# Shaping a minibinder against a MarR family regulator

A tryptophan on the target's last helix is the landmark of this binding site, set among isoleucines and charged side chains. The target is a MarR family transcriptional regulator from Bacillota, and the binder is an 80-residue minibinder with three helices. Every structure and every verdict on binding here comes from computation, not from experiment.

Target sequence: MSDLKFKEINLQKGQFTFLTRICENQGTNQIDLSNLLKVDKTTTTKAIQKLIEAGYIEKKRDDIDKRMWRLYPKEKALKTYTFIIEEENRNIQACINNFSEEEKKLVSKLIKKMRKNIENDWKEIKNF

Starting binder sequence: SILKELEEIEEEVLEKIKDTNLLGTLPFFIKAAIRVRILYEKADKKDKKVVKAIARVHGLIINFFERVEARLEATGAHSD

The predicted pose of the binder on its target:
């Protein structure tokens, strides 16, 4: 049952988004992650540290630029990420199972339009 | 206070982000975006704590929409 799998996931408030983005961008650094998630550097640092302490990710010095720290998911994070993606896909399929190919493409396009409108509000906030 | 309201929204968003039913939670995130916009219109834009809180919650909401898009695009690409 999916409830059993959810009980195995022990992520603190705010850690979820960082975990999934690190799994999707293996070898990322703290600055790029902060920019990607649009979260300040202090909050990013705290989330990364908690994920390291919980055994989800590790930090390694870059092989070429030893001043740079890179973030990698450990097996625990990859298993959690796979479970999350599988559940997300299952839930979406339940909603759009009978959609035509054109309807599936249109829904995605309309969601992207909504995001773009919301992002425009963000750009106005940043530019002031 | 506006900051307290933003922190409450942030807490709700951080919990809701963990729900893998992305389309089912879409109305919540749309409402959260509107709530944040309303608070931004009322806020003292010189209040650094409020501005930072707005940026954090707004970013979380954008990240959610990107996840929905990614799942829909992947489903469409594998569509039979």
């Amino acid at each position: 049952m999916s409830d059993l799998k959810f009980k195995e996931i022990n992520l603190q408030k705010g850690q979820f988004t960082f975990l999934t983005r690190i799994c999707e961008n293996q070898g990322t650094n703290q600055i790029d992650l902060s920019n990607l998630l649009k979260v300040d550097k202090t909050t990013t640092t705290k989330a990364i540290q908690k994920l390291i302490e919980a055994g989800y990710i590790e930090k390694k010095r870059d092989d070429i630029d030893k001043r740079m720290w890179r973030l990698y998911p450990k097996e625990k994070a990859l298993k959690t990420y796979t479970f999350i993606i599988e559940e997300e896909n299952r839930n979406i399929q339940a909603c759009i199972n009978n959609f035509s190919e054109e309807e599936k493409k249109l829904v995605s396009k309309l969601i992207k339009k909504m995001r773009k409108n919301i992002e425009n509000d963000w750009k106005e906030i940043k530019n002031f | 206070s506006i900051l307290k309201e933003l922190e409450e929204i942030e807490e709700e968003v951080l919990e809701k982000i963990k729900d893998t039913n992305l389309l089912g939670t879409l109305p919540f995130f749309i409402k959260a975006a509107i709530r944040v916009r309303i608070l931004y219109e009322k806020a003292d834009k010189k209040d650094k704590k409020v501005v930072k809180a707005i940026a954090r919650v707004h970013g979380l909401i954008i990240n959610f929409f990107e996840r929905v898009e990614a799942r829909l695009e992947a489903t469409g690409a594998h569509s039979d």

In the starting model, binder helix 1 lies against target K13 and F16, and the following loop meets target N91. Helix 2 runs from target E88 toward target I125, and helix 3 returns past target W122, R115 and I92. Changes always refer to the binder, and target residues are marked as such. Each variant is built on the running best and compared with it.

## Helix 1, its loop and the middle of helix 3

What does K18S + H58Y do to the starting design? The pair is predicted to be neutral. In helix 1, serine rests against target F16 as lysine did. In helix 3, H58 touches target W122, while the larger tyrosine also reaches target I118, D121 and I125 and hydrogen bonds to that aspartate. The wider footprint brings no net gain in this pairing, and the starting design stays.

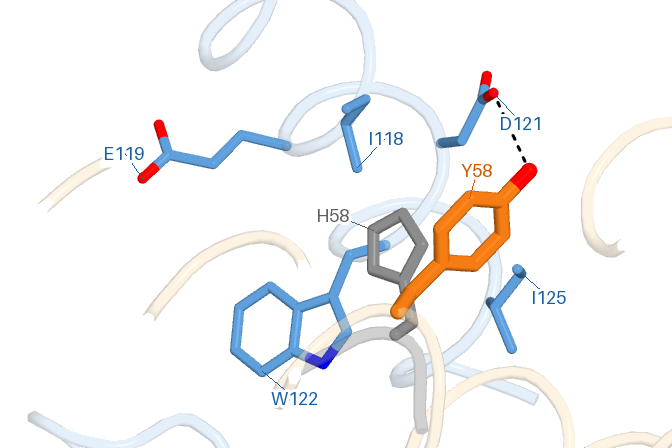
H58Y beside target I118, D121, W122 and I125, with the old side chain in gray, the new one in orange and target residues in blue. The close-ups each come from a single predicted structure, whose polar contacts are dashed; the discussion ignores those that don't recur across predictions.

How does I17E + G59S fare? It outperforms the starting design in silico and becomes the running best. I17 in helix 1 only grazes the target, whereas glutamate lies against target F16 and hydrogen bonds to target T17. In helix 3, serine gives position 59 a side chain that meets target K38. Both changes plausibly turn a near miss into a useful contact, but their contributions cannot be separated.

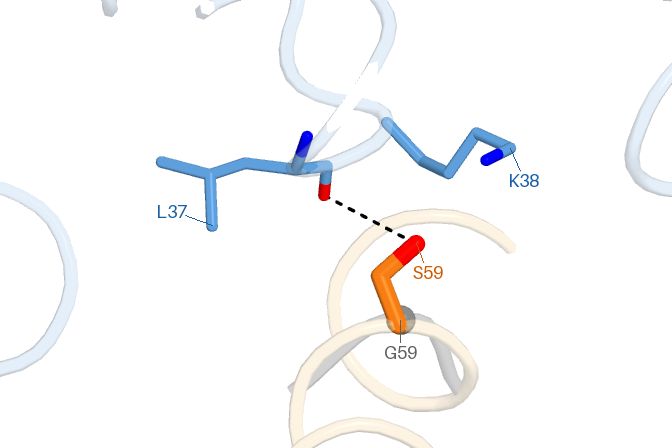
G59S with target L37 and K38.

What follows from E11Q? The change is predicted to be neutral and is not kept. E11 in helix 1 forms a salt bridge with target K13, and glutamine replaces it with a hydrogen bond. This suggests that the charge adds little, as is common for ion pairs exposed to water.

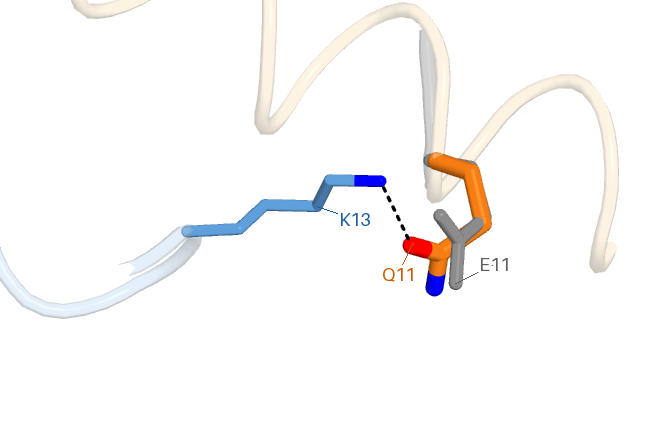
E11Q with target K13.

Where does L14Q + T20H + L22N leave the design? This variant underperforms in silico and is dropped. Q14 still touches target K13, adding target G14, and N22 in helix 2 stays against target E88. In the loop, histidine keeps the backbone hydrogen bond to target N91 but loses the one from threonine's side chain. That loss may matter, as may making both leucines polar, and the variant does not distinguish between them.

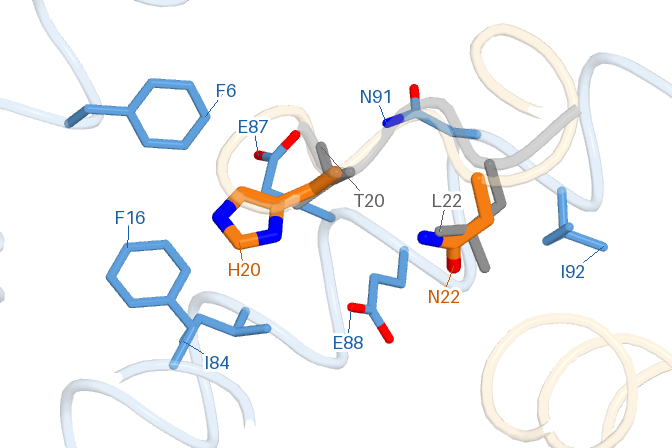
T20H and L22N among target I84, E87, E88 and N91.

## Along helix 3

What is the effect of T75N? It is predicted to be beneficial and joins the running best. Threonine, near the end of helix 3, hardly reaches the target. Asparagine hydrogen bonds to target N89 and Q93 and sits against target I92. An amide can both donate and accept hydrogen bonds, which probably suits these amide partners. Nearby, the backbone of A77 gains a hydrogen bond to target S108.

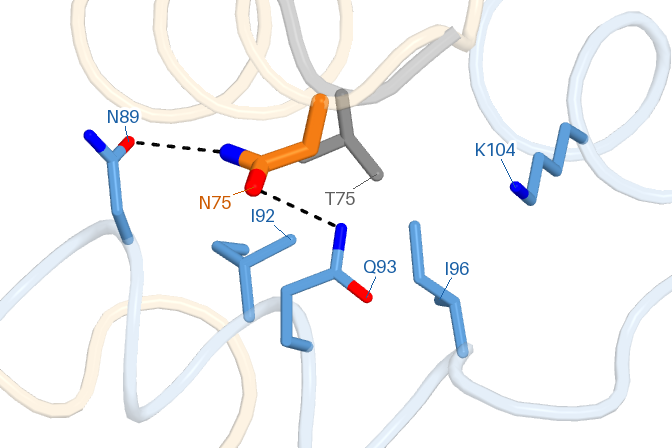
T75N near target N89, I92, Q93 and I96.

How does H58Q compare with the running best? The two come out about level in silico, so histidine stays. Glutamine leans on target W122 just as histidine does. S59 gains a hydrogen bond to that tryptophan and I62 comes into contact with it, yet these additions bring no clear advantage.

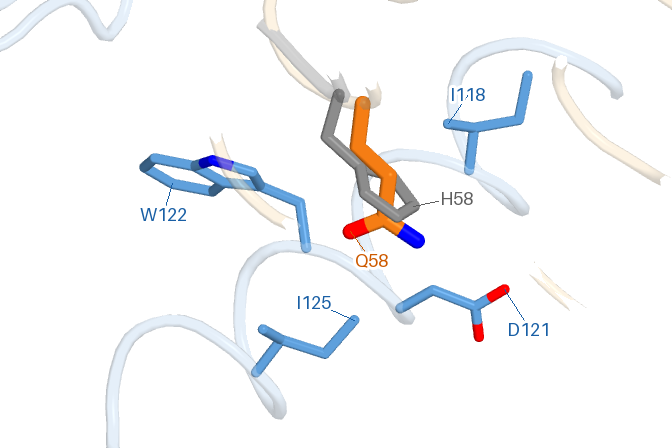
H58Q beside target I118, D121, W122 and I125.

What happens with R67L + N75E? The pair is predicted to be strongly deleterious and is discarded. R67 lies against target F16 and forms a salt bridge with target E88, while leucine keeps neither interaction. At position 75, glutamate loses the hydrogen bonds to target N89 and Q93, perhaps because a carboxylate cannot donate as an amide does. L72 also slips away from target I92 and I111. Either change could account for much of the drop.

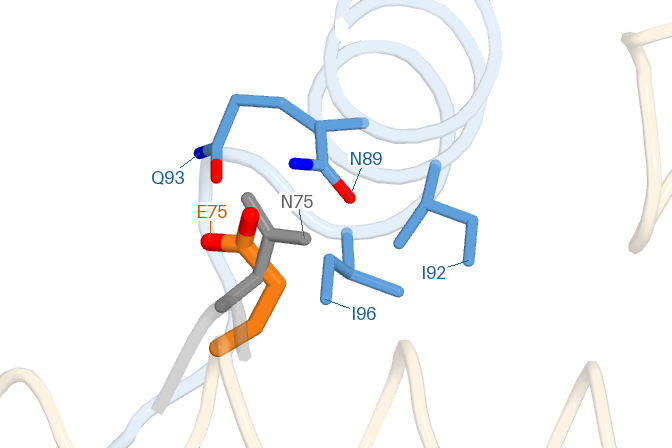
N75E near target N89, I92, Q93 and I96.

## The interface margins and the end of helix 3

What comes of K18P + N21S? The predicted effect is neutral, and neither change is carried forward. Proline at position 18 keeps the contact with target F16 and adds target F6, while the shorter serine in the loop largely lets go of target N91. Proline often disrupts helices, but may be tolerated here because helix 1 is ending.

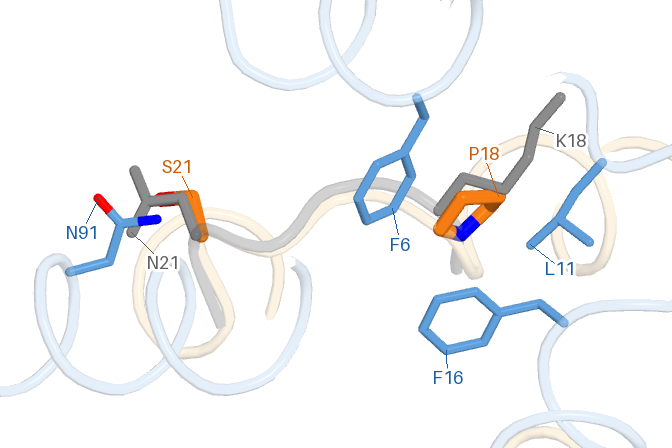
K18P and N21S with target F6, L11, F16 and N91.

How does the design respond to E11K + K18M + H58Q? It performs much as before in silico, and the running best stands. Reversing the charge at position 11 removes the salt bridge with target K13, but E15 picks up that lysine, which may compensate. M18 extends beyond target F16 to the hydrophobic target I9 and L11, and Q58 remains against target W122. The E11 salt bridge again looks dispensable.

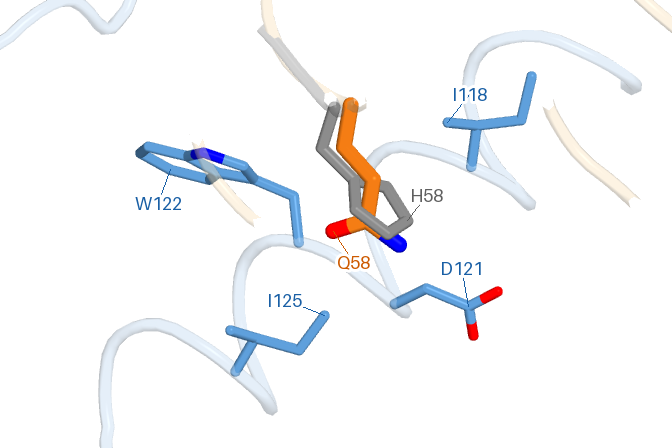
H58Q with target I118, D121, W122 and I125.

What does R37M + L72V bring? It underperforms by a wide margin in silico and is set aside. Methionine in helix 2 cannot replace the salt bridge from R37 to target D121. In helix 3, L72 touches target I92, I96, S108 and I111, whereas the shorter valine meets only target V107 and S108. A77 and S79 in the tail lose contacts too. Both the missing charge pair and the poorer hydrophobic fit are plausible causes.

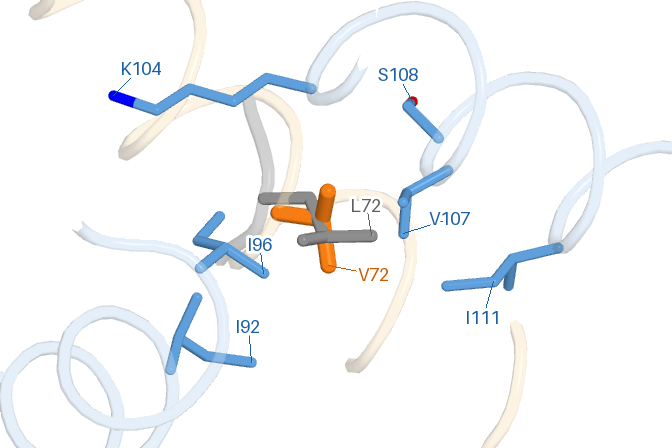
L72V among target I92, I96, V107, S108 and I111.

What is the result of L22V + H78S? This pair is predicted to be neutral and is not retained. Valine at the start of helix 2 preserves the contact with target E88 and adds target I92. Position 78, in the tail, only brushes the target with either side chain.

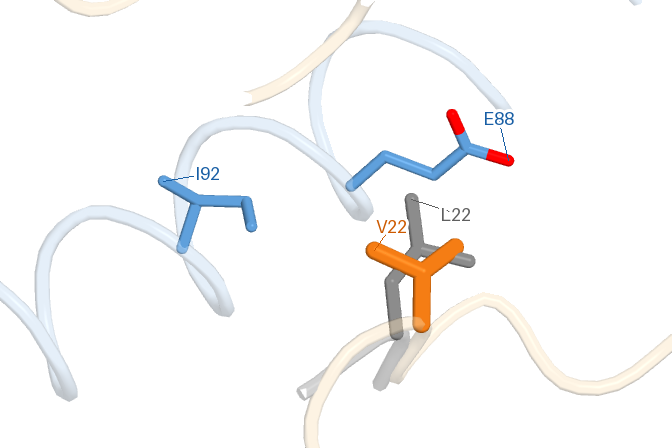
L22V beside target E88 and I92.

And H78S by itself? It too makes little difference in silico, leaving the running best as it is. Histidine and serine both merely skim target K105 and S108. L72 loses its contact with target I111 at no evident cost, so that contact alone is unlikely to explain the earlier large drops.

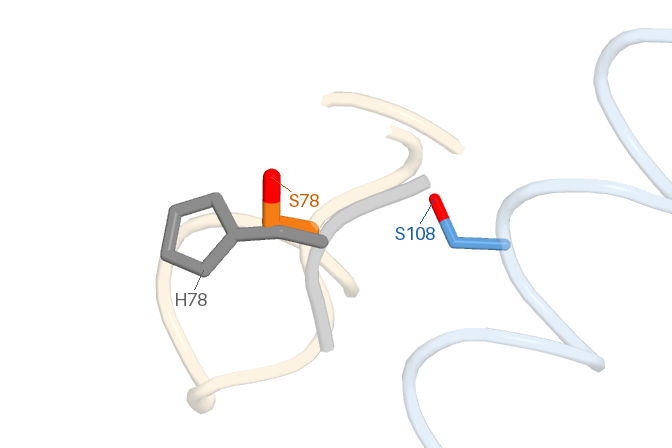
H78S near target S108.

## From the target's last helix to its N-terminal region

How does Y40M + H58Q + A74E turn out? The variant outperforms the running best in silico, and all three changes are carried forward. In helix 2, Y40 touches target I125, while the flexible methionine also lies along target D121 and E124. Q58 now meets target D121 as well as W122. Further along helix 3, E74 hydrogen bonds to target N89, which alanine scarcely reached. H58Q alone was neutral, so the gain probably involves at least one of the other changes.

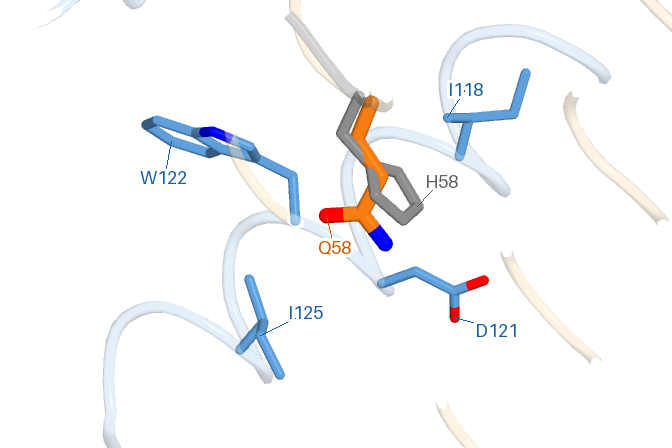
H58Q among target I118, D121, W122 and I125.

What does L14M + E17Q + K45M do? It is predicted to be deleterious and is not adopted. M14 touches target K13 as leucine did. Q17, although close to glutamate in shape, loses the contact with target F16 and the hydrogen bonds to the side chain and backbone of target T17. A carboxylate may be the better acceptor there. However, loop residue 45 also gives up target I125 while keeping target F128, so the cause remains uncertain.

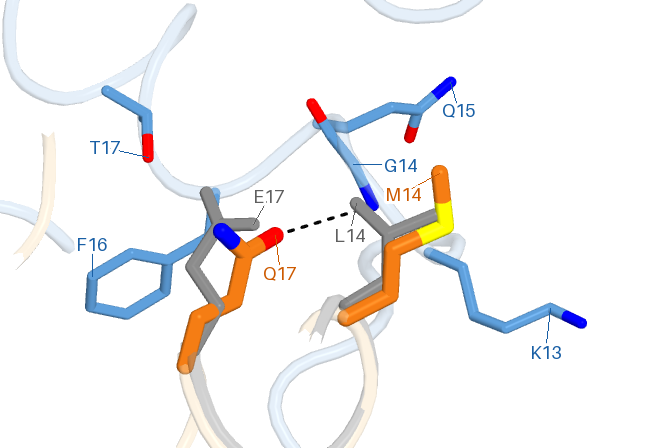
E17Q and L14M with target K13, G14, F16 and T17.

Where does T20S land? It roughly matches the running best in silico, and threonine is retained. Serine preserves the backbone and side-chain hydrogen bonds to target N91 and still touches target E87, but loses target F6 and E88. Together with the earlier histidine variant, this suggests that the hydroxyl matters more than threonine's methyl group.

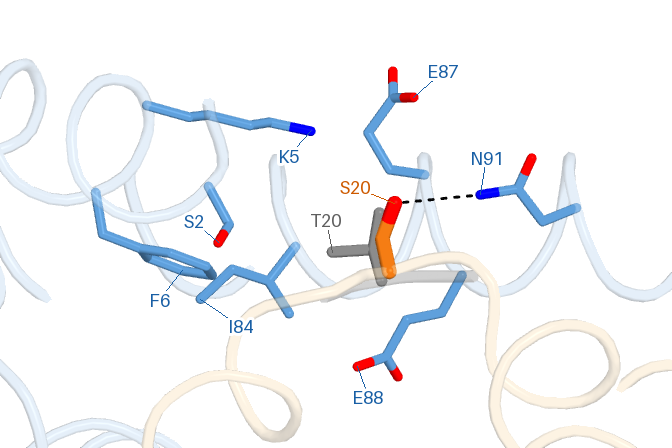
T20S among target F6, E87, E88 and N91.

## The central face of helix 3

What happens with S59L? It underperforms in silico, so serine stays. S59 hydrogen bonds to the backbone of target K38 and to target W122. Leucine touches both residues but has no polar group to bond with, and N63 loses its hydrogen bond to the backbone of target L37 while gaining one to target R21. This spot appears to suit a small polar side chain better than hydrophobic bulk.

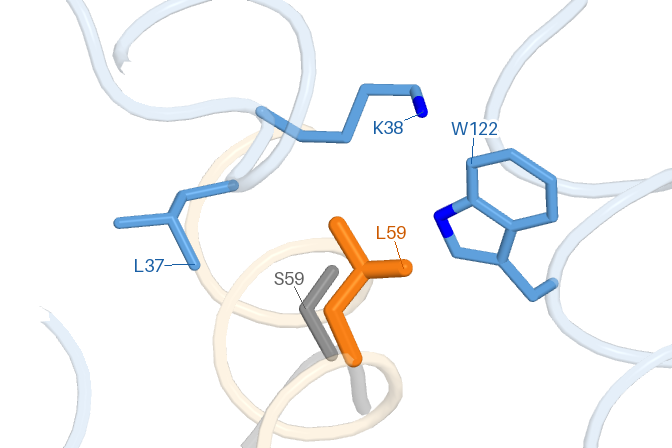
S59L with target L37, K38 and W122.

How does E15D + E66R + L72D fare? The combination is predicted to be deleterious and is left behind. D15 in helix 1 gains a salt bridge with target K13. R66 escapes the like charge of target E119 and bonds to the backbone of target L36, but gives up the salt bridge with target R21 and sits near the positive target K38. D72 largely withdraws from the hydrophobic patch that leucine covered. The helix 3 losses probably outweigh the gains, though no change is isolated.

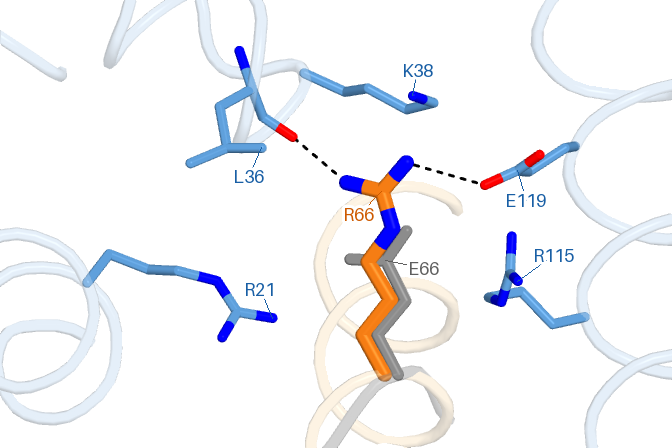
E66R among target R21, L36, K38, R115 and E119.

What is the effect of R67M? This variant underperforms in silico, and arginine is kept. Methionine is long and flexible but uncharged, so the salt bridge with target E88 disappears, and contact with target F16 fades. As a single change, it supports a role for arginine that R67L + N75E could only suggest.

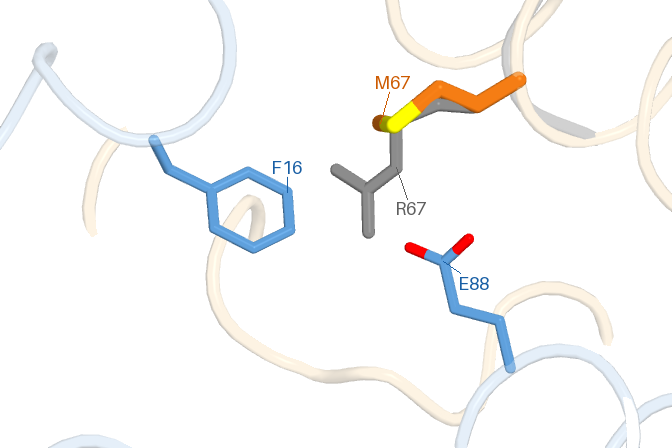
R67M beside target F16 and E88.

## The whole interface

The best design overall carries I17E + Y40M + H58Q + G59S + A74E + T75N. It far outperforms the starting design in silico, and its interface is predicted with confidence.

Final binder sequence: SILKELEEIEEEVLEKEKDTNLLGTLPFFIKAAIRVRILMEKADKKDKKVVKAIARVQSLIINFFERVEARLEENGAHSD

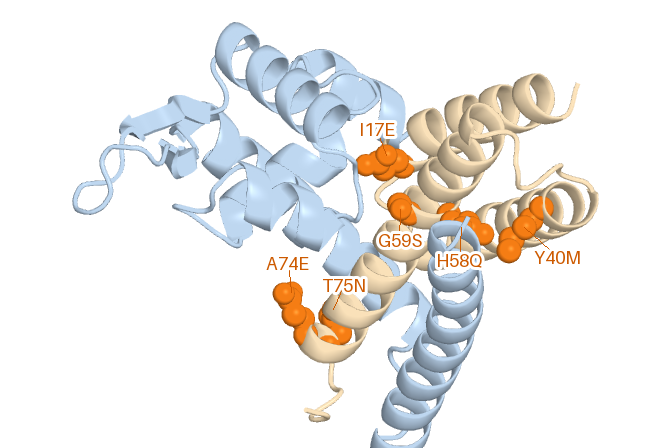
The final complex, with the target in pale blue, the binder in pale orange and side chains that differ from the start as orange spheres.

## What this target wants from a binder

The predictions favor well-matched polar side chains around a hydrophobic strip. Single changes give the clearest evidence: asparagine at binder position 75 for target N89 and Q93, serine at 59 between target K38 and W122, and arginine at 67 for target E88 and F16.

Combined changes give more tentative support to glutamate at 17 for target T17, a hydroxyl at 20 for target N91, arginine at 37 for target D121, glutamate at 66 for target R21, and leucine at 72 for target I92 and I96. M40, Q58 and E74 are favored as a set. I62 and F65 cover the strip around target M114 and I118 in the models, although no variant tests them.

The predictions argue against hydrophobic replacements at 59 and 67 and, less directly, against shortening or charging L72 or placing an acid at 75. Binder positions 11, 18, 21 and 78 tolerate the changes tried. Extra contacts alone often leave predicted binding unchanged, whereas each improved variant includes a new hydrogen bond from a position that previously fell just short of the target.